User: The target is a phospholipase D-like domain-containing protein from Gammaproteobacteria.

Target sequence: MKLIANGLNKQFFISFLPPSGCEIDGVVAAIAYGDDKTTLLDHCLKNHHRLDIWMRYDHTVPVSPSLLKKLLANTKNNVFCKLVPDCLHSKIIWWKGYGAYIGSANLTERAWYTNIESGIFLTESDLYSSNLIEQLEEFFDNLASLDSCVDLSKDIIDEQRQLLKLKIELEKK

Starting minibinder: GERQRFVVLDPSGREIAVLEVPSAEEFVRRLRSRFRGQEVRIVFQFKNGRSAEMSYNVSKASQ

Computed backbone of the complex, before any changes:
């Protein structure tokens, strides 16, 4: 079990990504916000890990349309994104068989490099000894069961792109 | 380019305008001209049948 203090040591998720050759049964993640930072996705693709990720979806465009496009484009590579309207603020990544991150850091350049973030990394052994395996399974089963969840689609990406354009225009002087 | 439909509401939810414009830029230009100094709610309707709503305070005139 290890405290992760992003922004104070400048080395976040890169230090806790599973090494090559590590046996992973899949990656499940619930992370509210994302920008064009693709390090988690790229790591999953490089290592042929299935990724099931839940992200926030509302009129504020919490996840950049560019990231959504990359997630959708990789469905053939076992990347599956679901969107949770309005109510998601978690930041959890579980590399099944390796460990889990629970903390404040989103999938954004700010969270990875400049903002002060905090979290904890638990090894698979820590998850067992703390009885967290069943609780994490229940958490993601409950996310998967939300009636309000929607599958990521091209229509949603187009909608979010149009909202982002409107927001940019409203913010111009 | 197809035209985009925006519905403008007052803070109580009453419809005060409907604008069909070629772009978000043109919508914001008209919004600022017409509703200066007002709080509005903007409803954007997408071609897929979904819509989004946001609140916006239009800048007041100087002085």
């Amino acid at each position: 079990m290890k405290l992760i203090a992003n922004g104070l040591n400048k080395q976040f998720f890169i230090s806790f990504l599973p090494p090559s050759g590590c046996e992973i049964d899949g990656v499940v993640a619930a992370i509210a916000y994302g920008d064009d930072k693709t390090t988690l996705l790229d790591h999953c693709l490089k290592n042929h890990h299935r990724l099931d990720i839940w992200m926030r979806y509302d009129h504020t465009v919490p996840v950049s349309p560019s990231l959504l496009k990359k997630l959708l484009a990789n469905t053939k590579n076992n990347v599956f994104c679901k969107l949770v309207p309005d109510c998601l603020h978690s930041k959890i990544i579980w590399w099944k068989g390796y460990g889990a991150y629970i903390g404040s850091a989103n999938l954004t350049e700010r969270a990875w490099y400049t903002n002060i973030e905090s979290g904890i990394f638990l090894t698979e052994s820590d998850l067992y000894s703390s009885n967290l395996i069943e609780q994490l399974e229940e958490f993601f089963d409950n996310l998967a069961s939300l009636d309000s969840c929607v599958d990521l689609s091209k229509d949603i990406i187009d909608e979010q792109r149009q909202l982002l354009k409107l927001k940019i225009e409203l913010e111009k002087k | 380019g197809e035209r985009q439909r925006f519905v403008v509401l007052d803070p109580s939810g009453r419809e005060i305008a409907v604008l069909e414009v070629p772009s978000a830029e043109e919508f914001v230009r008209r919004l600022r001209s017409r509703f200066r100094g007002q709080e509005v709610r903007i409803v954007f309707q997408f071609k897929n049948g979904r819509s989004a709503e946001m609140s916006y305070n239009v800048s007041k005139a100087s002085q």

Model: All structures and binding changes here are computed predictions, unconfirmed by measurement.

User: On the binder, Phe44 touches target Gln162, Asn48 grazes target Asp155, and Tyr56 rests on target Leu170 and hydrogen-bonds to its backbone. Tighter or looser binding after Phe44 to Gln, Asn48 to Thr and Tyr56 to Glu?

Model: Much tighter, as predicted, so this variant becomes the reference, the design that further swaps build on and are compared with. Gln44 hydrogen-bonds to target Gln162 and touches Leu163, while Thr48, in a loop, meets target Asp155 and hydrogen-bonds to Glu159. Glu56 still touches target Leu170 but loses the backbone bond. The new polar pairings probably outweigh that loss, though no single swap can be credited.

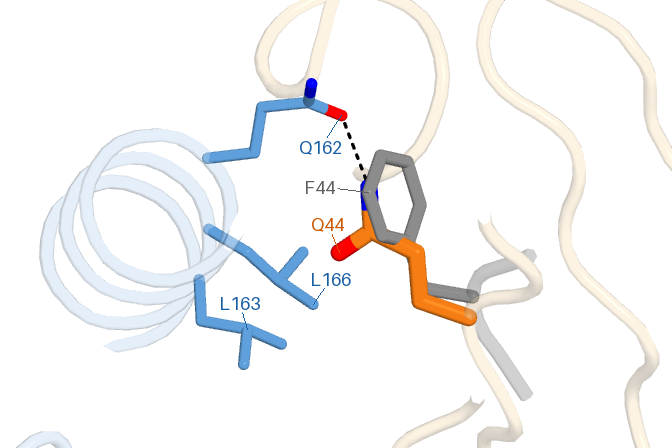
Phe44 to Gln beside target Gln162, Leu163 and Leu166, with the old side chain gray, the new one orange and target residues blue. Here and below, any dashes link polar atoms that lie close in one sampled model; some don't hold up in repeat predictions, and the text doesn't count them.

User: Glu25 lies near like-charged target Glu169, Arg50 forms a salt bridge with target Glu159, and Glu53 makes a backbone hydrogen bond with target His59. How do Glu25 to Lys, Arg50 to Phe and Glu53 to Leu affect recognition?

Model: Predicted recognition suffers badly. Lys25 touches target Glu169, Phe50 lies against target Tyr57, Asp58, His59 and Glu159, and Leu53 only brushes that histidine. Losing the salt bridge and hydrogen bond may cost more than easing the repulsion gains.

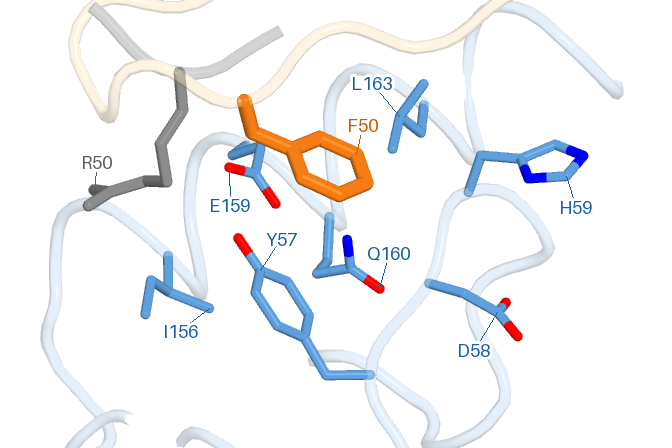
Arg50 to Phe near target Tyr57, Asp58, His59 and Glu159.

User: Val28 sits against target Glu169 and Leu170, while Gln44 and Thr48 bond to target Gln162 and Glu159. Do Val28 to Tyr, Gln44 to Glu and Thr48 to Asn reduce binding?

Model: Yes, they sharply reduce predicted binding, and no reliable complex emerges. Tyrosine may be too bulky there, and the other swaps may disturb the hydrogen bonds.

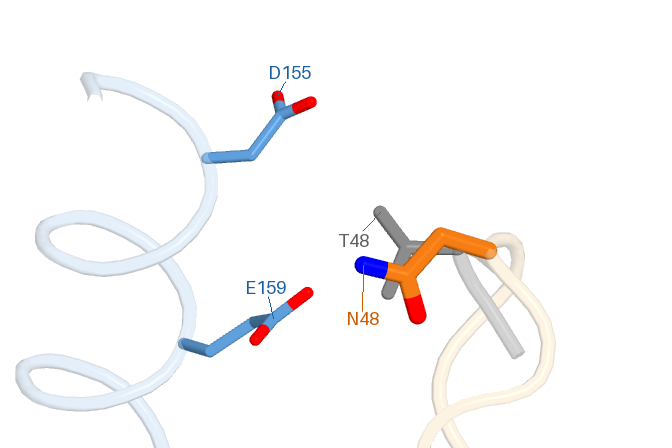
Thr48 to Asn near target Asp155 and Glu159, overlaid on the reference pose.

User: Phe6 contacts target Leu166, Ile42 target Leu170, and Ala52 target His59 and Leu163. Tighter or looser after Phe6 to Tyr, Ile42 to Tyr and Ala52 to Val?

Model: Far looser in the model. Both tyrosines merely skim the target leucines, while Val52 keeps alanine's partners. Binder Met54 gains contact with target Leu163, and binder Glu56 loses target Leu170. The larger, more polar tyrosines probably fit this hydrophobic patch poorly.

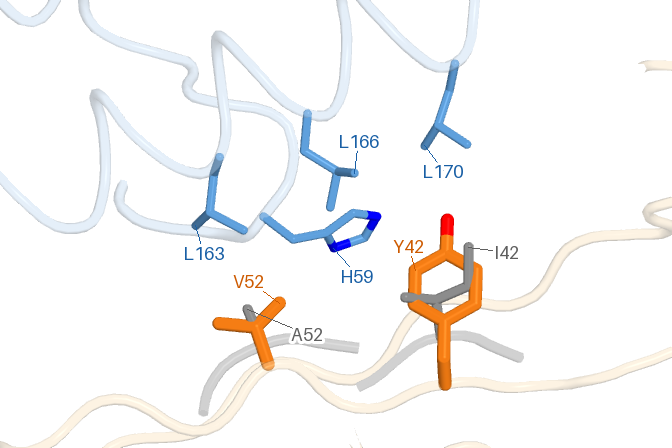
Ala52 to Val and Ile42 to Tyr with target His59, Leu163, Leu166 and Leu170.

User: Gln4 grazes target Gln162, Gln44 bonds to it, and Thr48 meets target Asp155 and Glu159. What do Gln4 to Leu, Gln44 to Leu and Thr48 to Asp do to recognition?

Model: Recognition is expected to suffer greatly. Leu4 settles against target Gln162, which binder Phe46 no longer touches, and Leu44 keeps only target Leu163. The hydrogen bonds from positions 44 and 48 vanish, and Asp48 puts negative charge beside target Asp155. Both effects plausibly hurt.

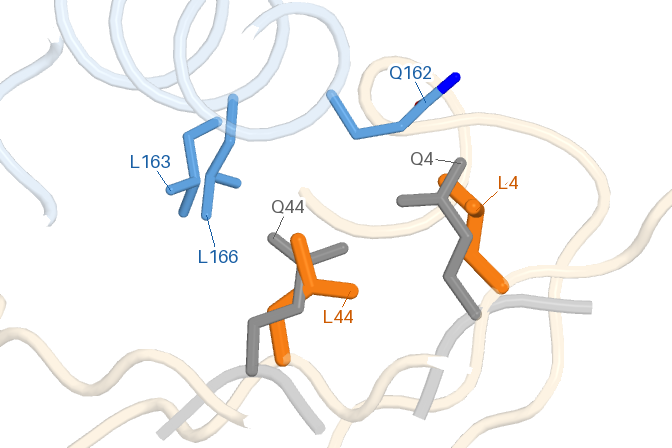
Gln44 to Leu and Gln4 to Leu with target Gln162, Leu163 and Leu166.

User: Val28 touches target Glu169 and Leu170, Phe46 covers target Glu159, Gln162 and Leu163, and Arg50 pairs with target Glu159. Do Val28 to Ile, Phe46 to His and Arg50 to Lys reduce binding?

Model: Yes, computed binding drops steeply, and the binder's placement becomes uncertain. The swaps look conservative, but histidine offers less hydrophobic surface, and lysine may not reproduce arginine's pairing geometry.

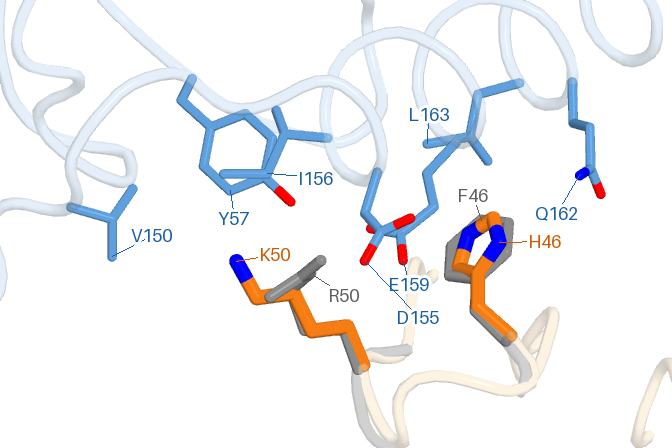
Phe46 to His and Arg50 to Lys near target Glu159, Gln162 and Leu163, overlaid on the reference pose.

User: Ala24 nestles against target Lys165 and Leu166, while Phe46 and Ala52 share target Leu163. Tighter or looser after Ala24 to Tyr, Phe46 to Tyr and Ala52 to Met?

Model: Much looser, by prediction, with no dependable arrangement to inspect. All three side chains grow, so crowding is a possible cause.

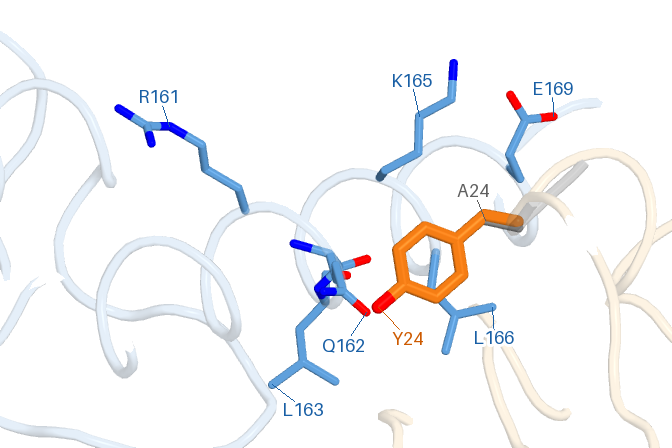
Ala24 to Tyr near target Lys165 and Leu166, overlaid on the reference pose.

User: Phe6 touches target Leu166, Arg32 hydrogen-bonds to the backbone of target Leu170 and Lys172, and Arg50 pairs with target Glu159. How does recognition respond to Phe6 to Leu, Arg32 to Leu and Arg50 to Trp?

Model: Modelled recognition suffers heavily, and the new contacts are unclear. Neither arginine's replacement can reproduce its polar interactions, which may explain the drop.

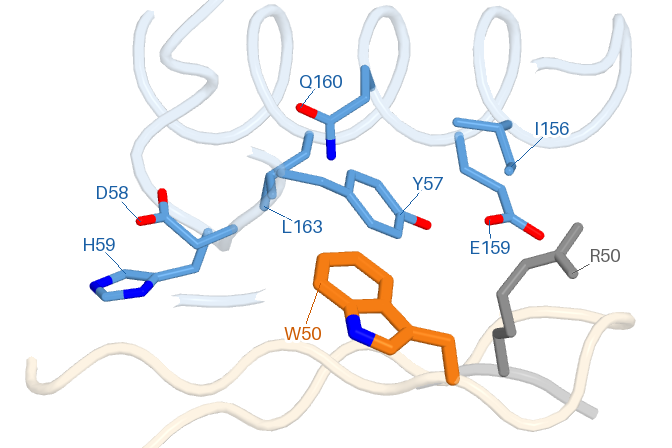
Arg50 to Trp with target Tyr57, His59, Ile156 and Glu159.

User: Along the binder's helix, Ala24 meets target Lys165 and Leu166, Val28 target Glu169 and Leu170, and Arg32 the target backbone. Do Ala24 to Lys, Val28 to Leu and Arg32 to Phe reduce binding?

Model: Yes, predicted binding falls a long way, leaving no trustworthy pose. Lys24 might repel target Lys165, and a phenyl ring cannot supply arginine's hydrogen bonds.

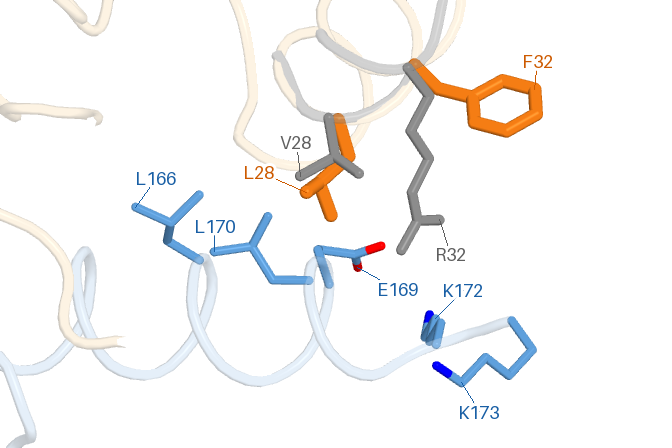
Arg32 to Phe and Val28 to Leu near target Glu169, Leu170 and Lys172, overlaid on the reference pose.

User: Ile42 leans on target Leu170, and Phe46 and Ala52 on target Leu163. Tighter or looser after Ile42 to Lys, Phe46 to Tyr and Ala52 to Ile?

Model: Far looser, as computed, and the geometry is unresolved. A charge beside the target's Leu170 and extra bulk beside its Leu163 could both spoil the packing.

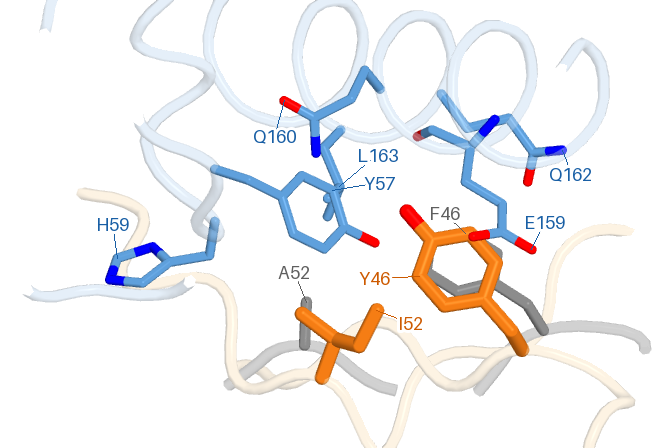
Phe46 to Tyr and Ala52 to Ile near target His59, Glu159 and Leu163, overlaid on the reference pose.

User: Ala24 touches target Lys165 and Leu166, Glu25 adjoins target Glu169, and Glu53 has its backbone bond with target His59. Could you explain the effect of Ala24 to Glu, Glu25 to Asp and Glu53 to Asp on recognition?

Model: Predicted recognition suffers, though less than in the earlier losses. Glu24 keeps alanine's contacts and adds a salt bridge to target Lys165, Asp25 still touches target Glu169, and Asp53 only grazes target His59. The lost backbone bond may contribute, and the new salt bridge does not rescue the combination.

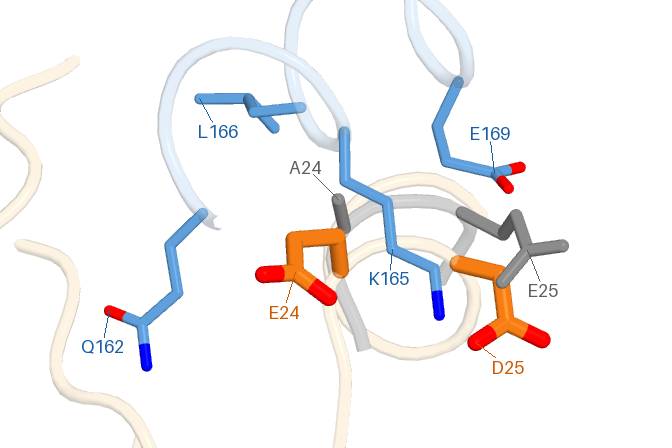
Ala24 to Glu and Glu25 to Asp with target Lys165, Leu166 and Glu169.

User: Phe27 rests on target Leu166 and Ile42 on target Leu170, while Glu53 bonds with target His59. Do Phe27 to Trp, Ile42 to Met and Glu53 to Leu reduce binding?

Model: Yes, a large reduction is predicted. The binder cannot be placed reliably, but the target leucines may need a particular shape as well as hydrophobicity.

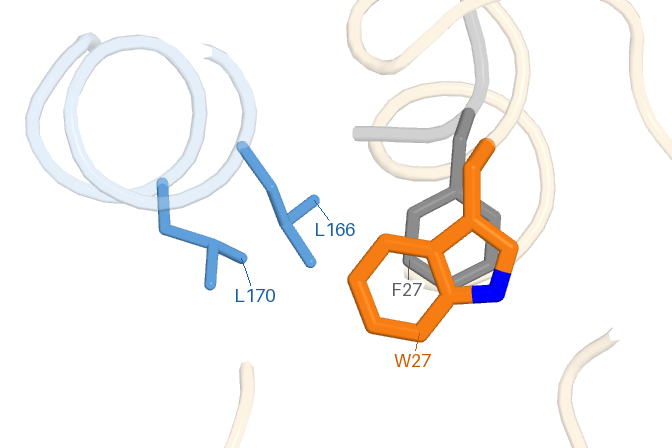
Phe27 to Trp with target Leu166 and Leu170.

User: Ala24 contacts target Lys165 and Leu166, Arg32 the target backbone, and Met54 target His59 and Leu166. Tighter or looser after Ala24 to Leu, Arg32 to Ala and Met54 to Thr?

Model: Much looser in the prediction, without a convincing complex. Ala32 has no side-chain hydrogen-bond donor, and Thr54 may be too short to reach methionine's partners.

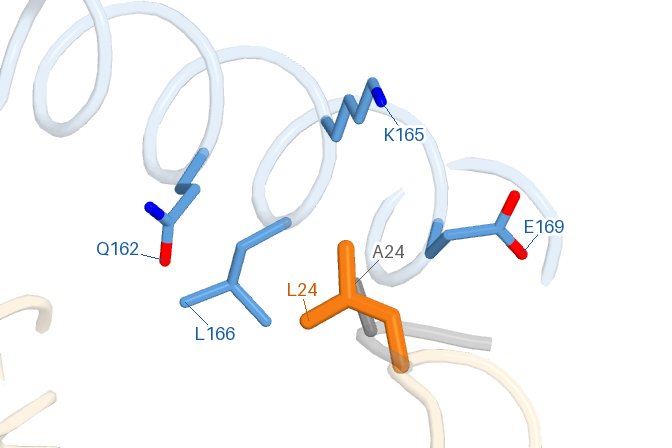
Ala24 to Leu with target Gln162, Lys165, Leu166 and Glu169.

User: Phe6 meets target Leu166, Ala52 target His59 and Leu163, and Glu53 that same histidine. What happens to recognition with Phe6 to Trp, Ala52 to Val and Glu53 to Pro?

Model: Computed recognition suffers severely, and no contacts can be assigned with confidence. Proline lacks a backbone NH and may distort the binder's strand, while the other swaps add bulk.

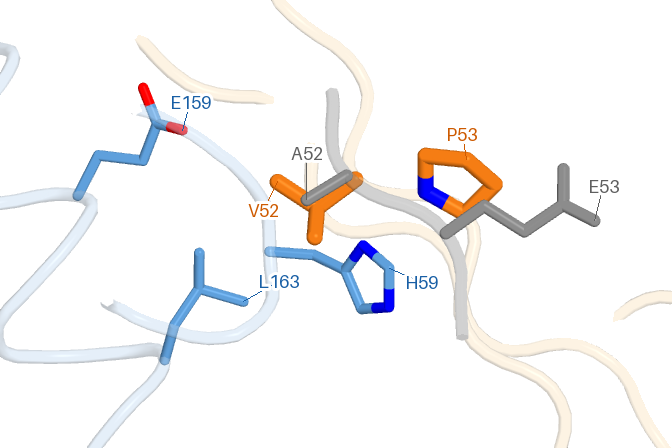
Ala52 to Val and Glu53 to Pro with target His59, Glu159 and Leu163.

User: The binder's Leu9, on a strand, and its loop residues Arg36 and Ser59 make no lasting target contact. Do Leu9 to Lys, Arg36 to Pro and Ser59 to Gln reduce binding?

Model: No, they increase predicted binding, and this variant becomes the reference. Gln59 lightly brushes target Leu170, Lys172 and Lys173, while Lys9 and Pro36 have no consistent target partner. These contacts hardly explain the gain; an effect on the binder's own fold is possible.

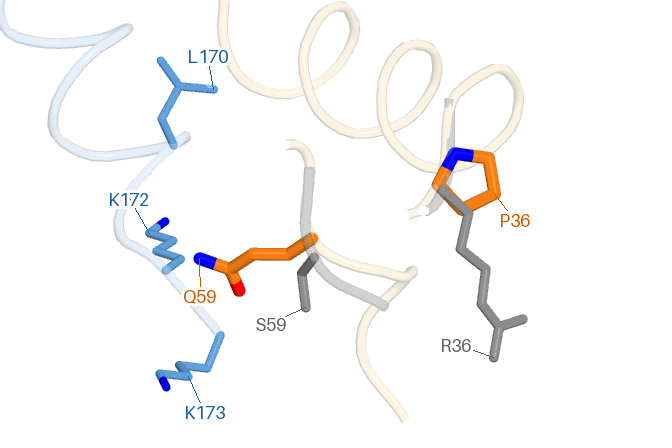
Ser59 to Gln and Arg36 to Pro with target Leu170, Lys172 and Lys173.

User: In this reference, Phe46 covers target Glu159, Gln162 and Leu163, Ala52 touches that leucine, and Glu53 just grazes target His59. Tighter or looser after Phe46 to Arg, Ala52 to Thr and Glu53 to Ile?

Model: Far looser, as modelled, with no clear binding mode. Putting charged and polar groups against target Leu163 is a plausible cause.

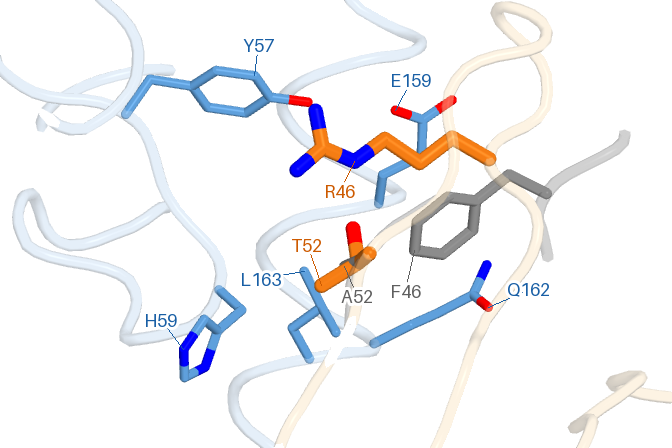
Phe46 to Arg and Ala52 to Thr near target Glu159, Gln162 and Leu163, overlaid on the reference pose.

User: Which design comes out best overall?

Model: The one carrying Phe44 to Gln, Asn48 to Thr and Tyr56 to Glu, plus Leu9 to Lys, Arg36 to Pro and Ser59 to Gln. It is predicted to bind far better than the start, with a confidently modelled interface.

Final sequence: GERQRFVVKDPSGREIAVLEVPSAEEFVRRLRSRFPGQEVRIVQQFKTGRSAEMSENVQKASQ

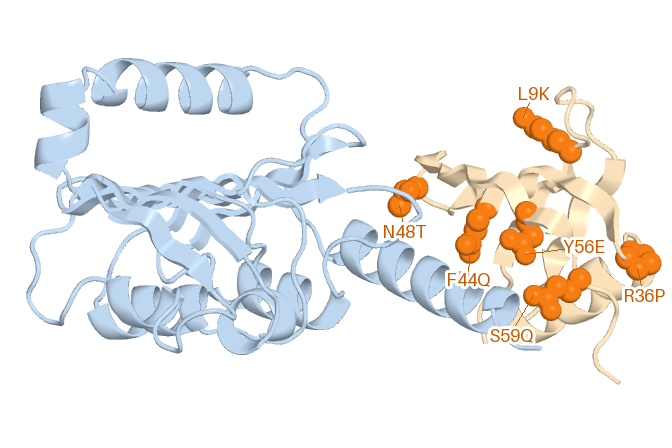
The final complex, with the target pale blue, the binder pale orange and side chains that differ from the start as orange spheres.

User: What does this target want from a binder?

Model: The predictions favor close hydrophobic packing along the target's helix: binder Phe46 and Ala52 on target Leu163, binder Phe6, Ala24, Phe27 and Met54 on target Leu166, and binder Val28 and Ile42 on target Leu170. Around that strip they favor polar partners: Gln44 for target Gln162, Thr48 and positively charged Arg50 for target Glu159, and Arg32 for the backbone of target Leu170 and Lys172.

Because the swaps come in groups, each position's preference is an inference. Still, the predictions argue against adding bulk or charge over the leucines, replacing Arg32 or Arg50, placing an acid beside target Asp155, or disturbing the binder's strand at Glu53.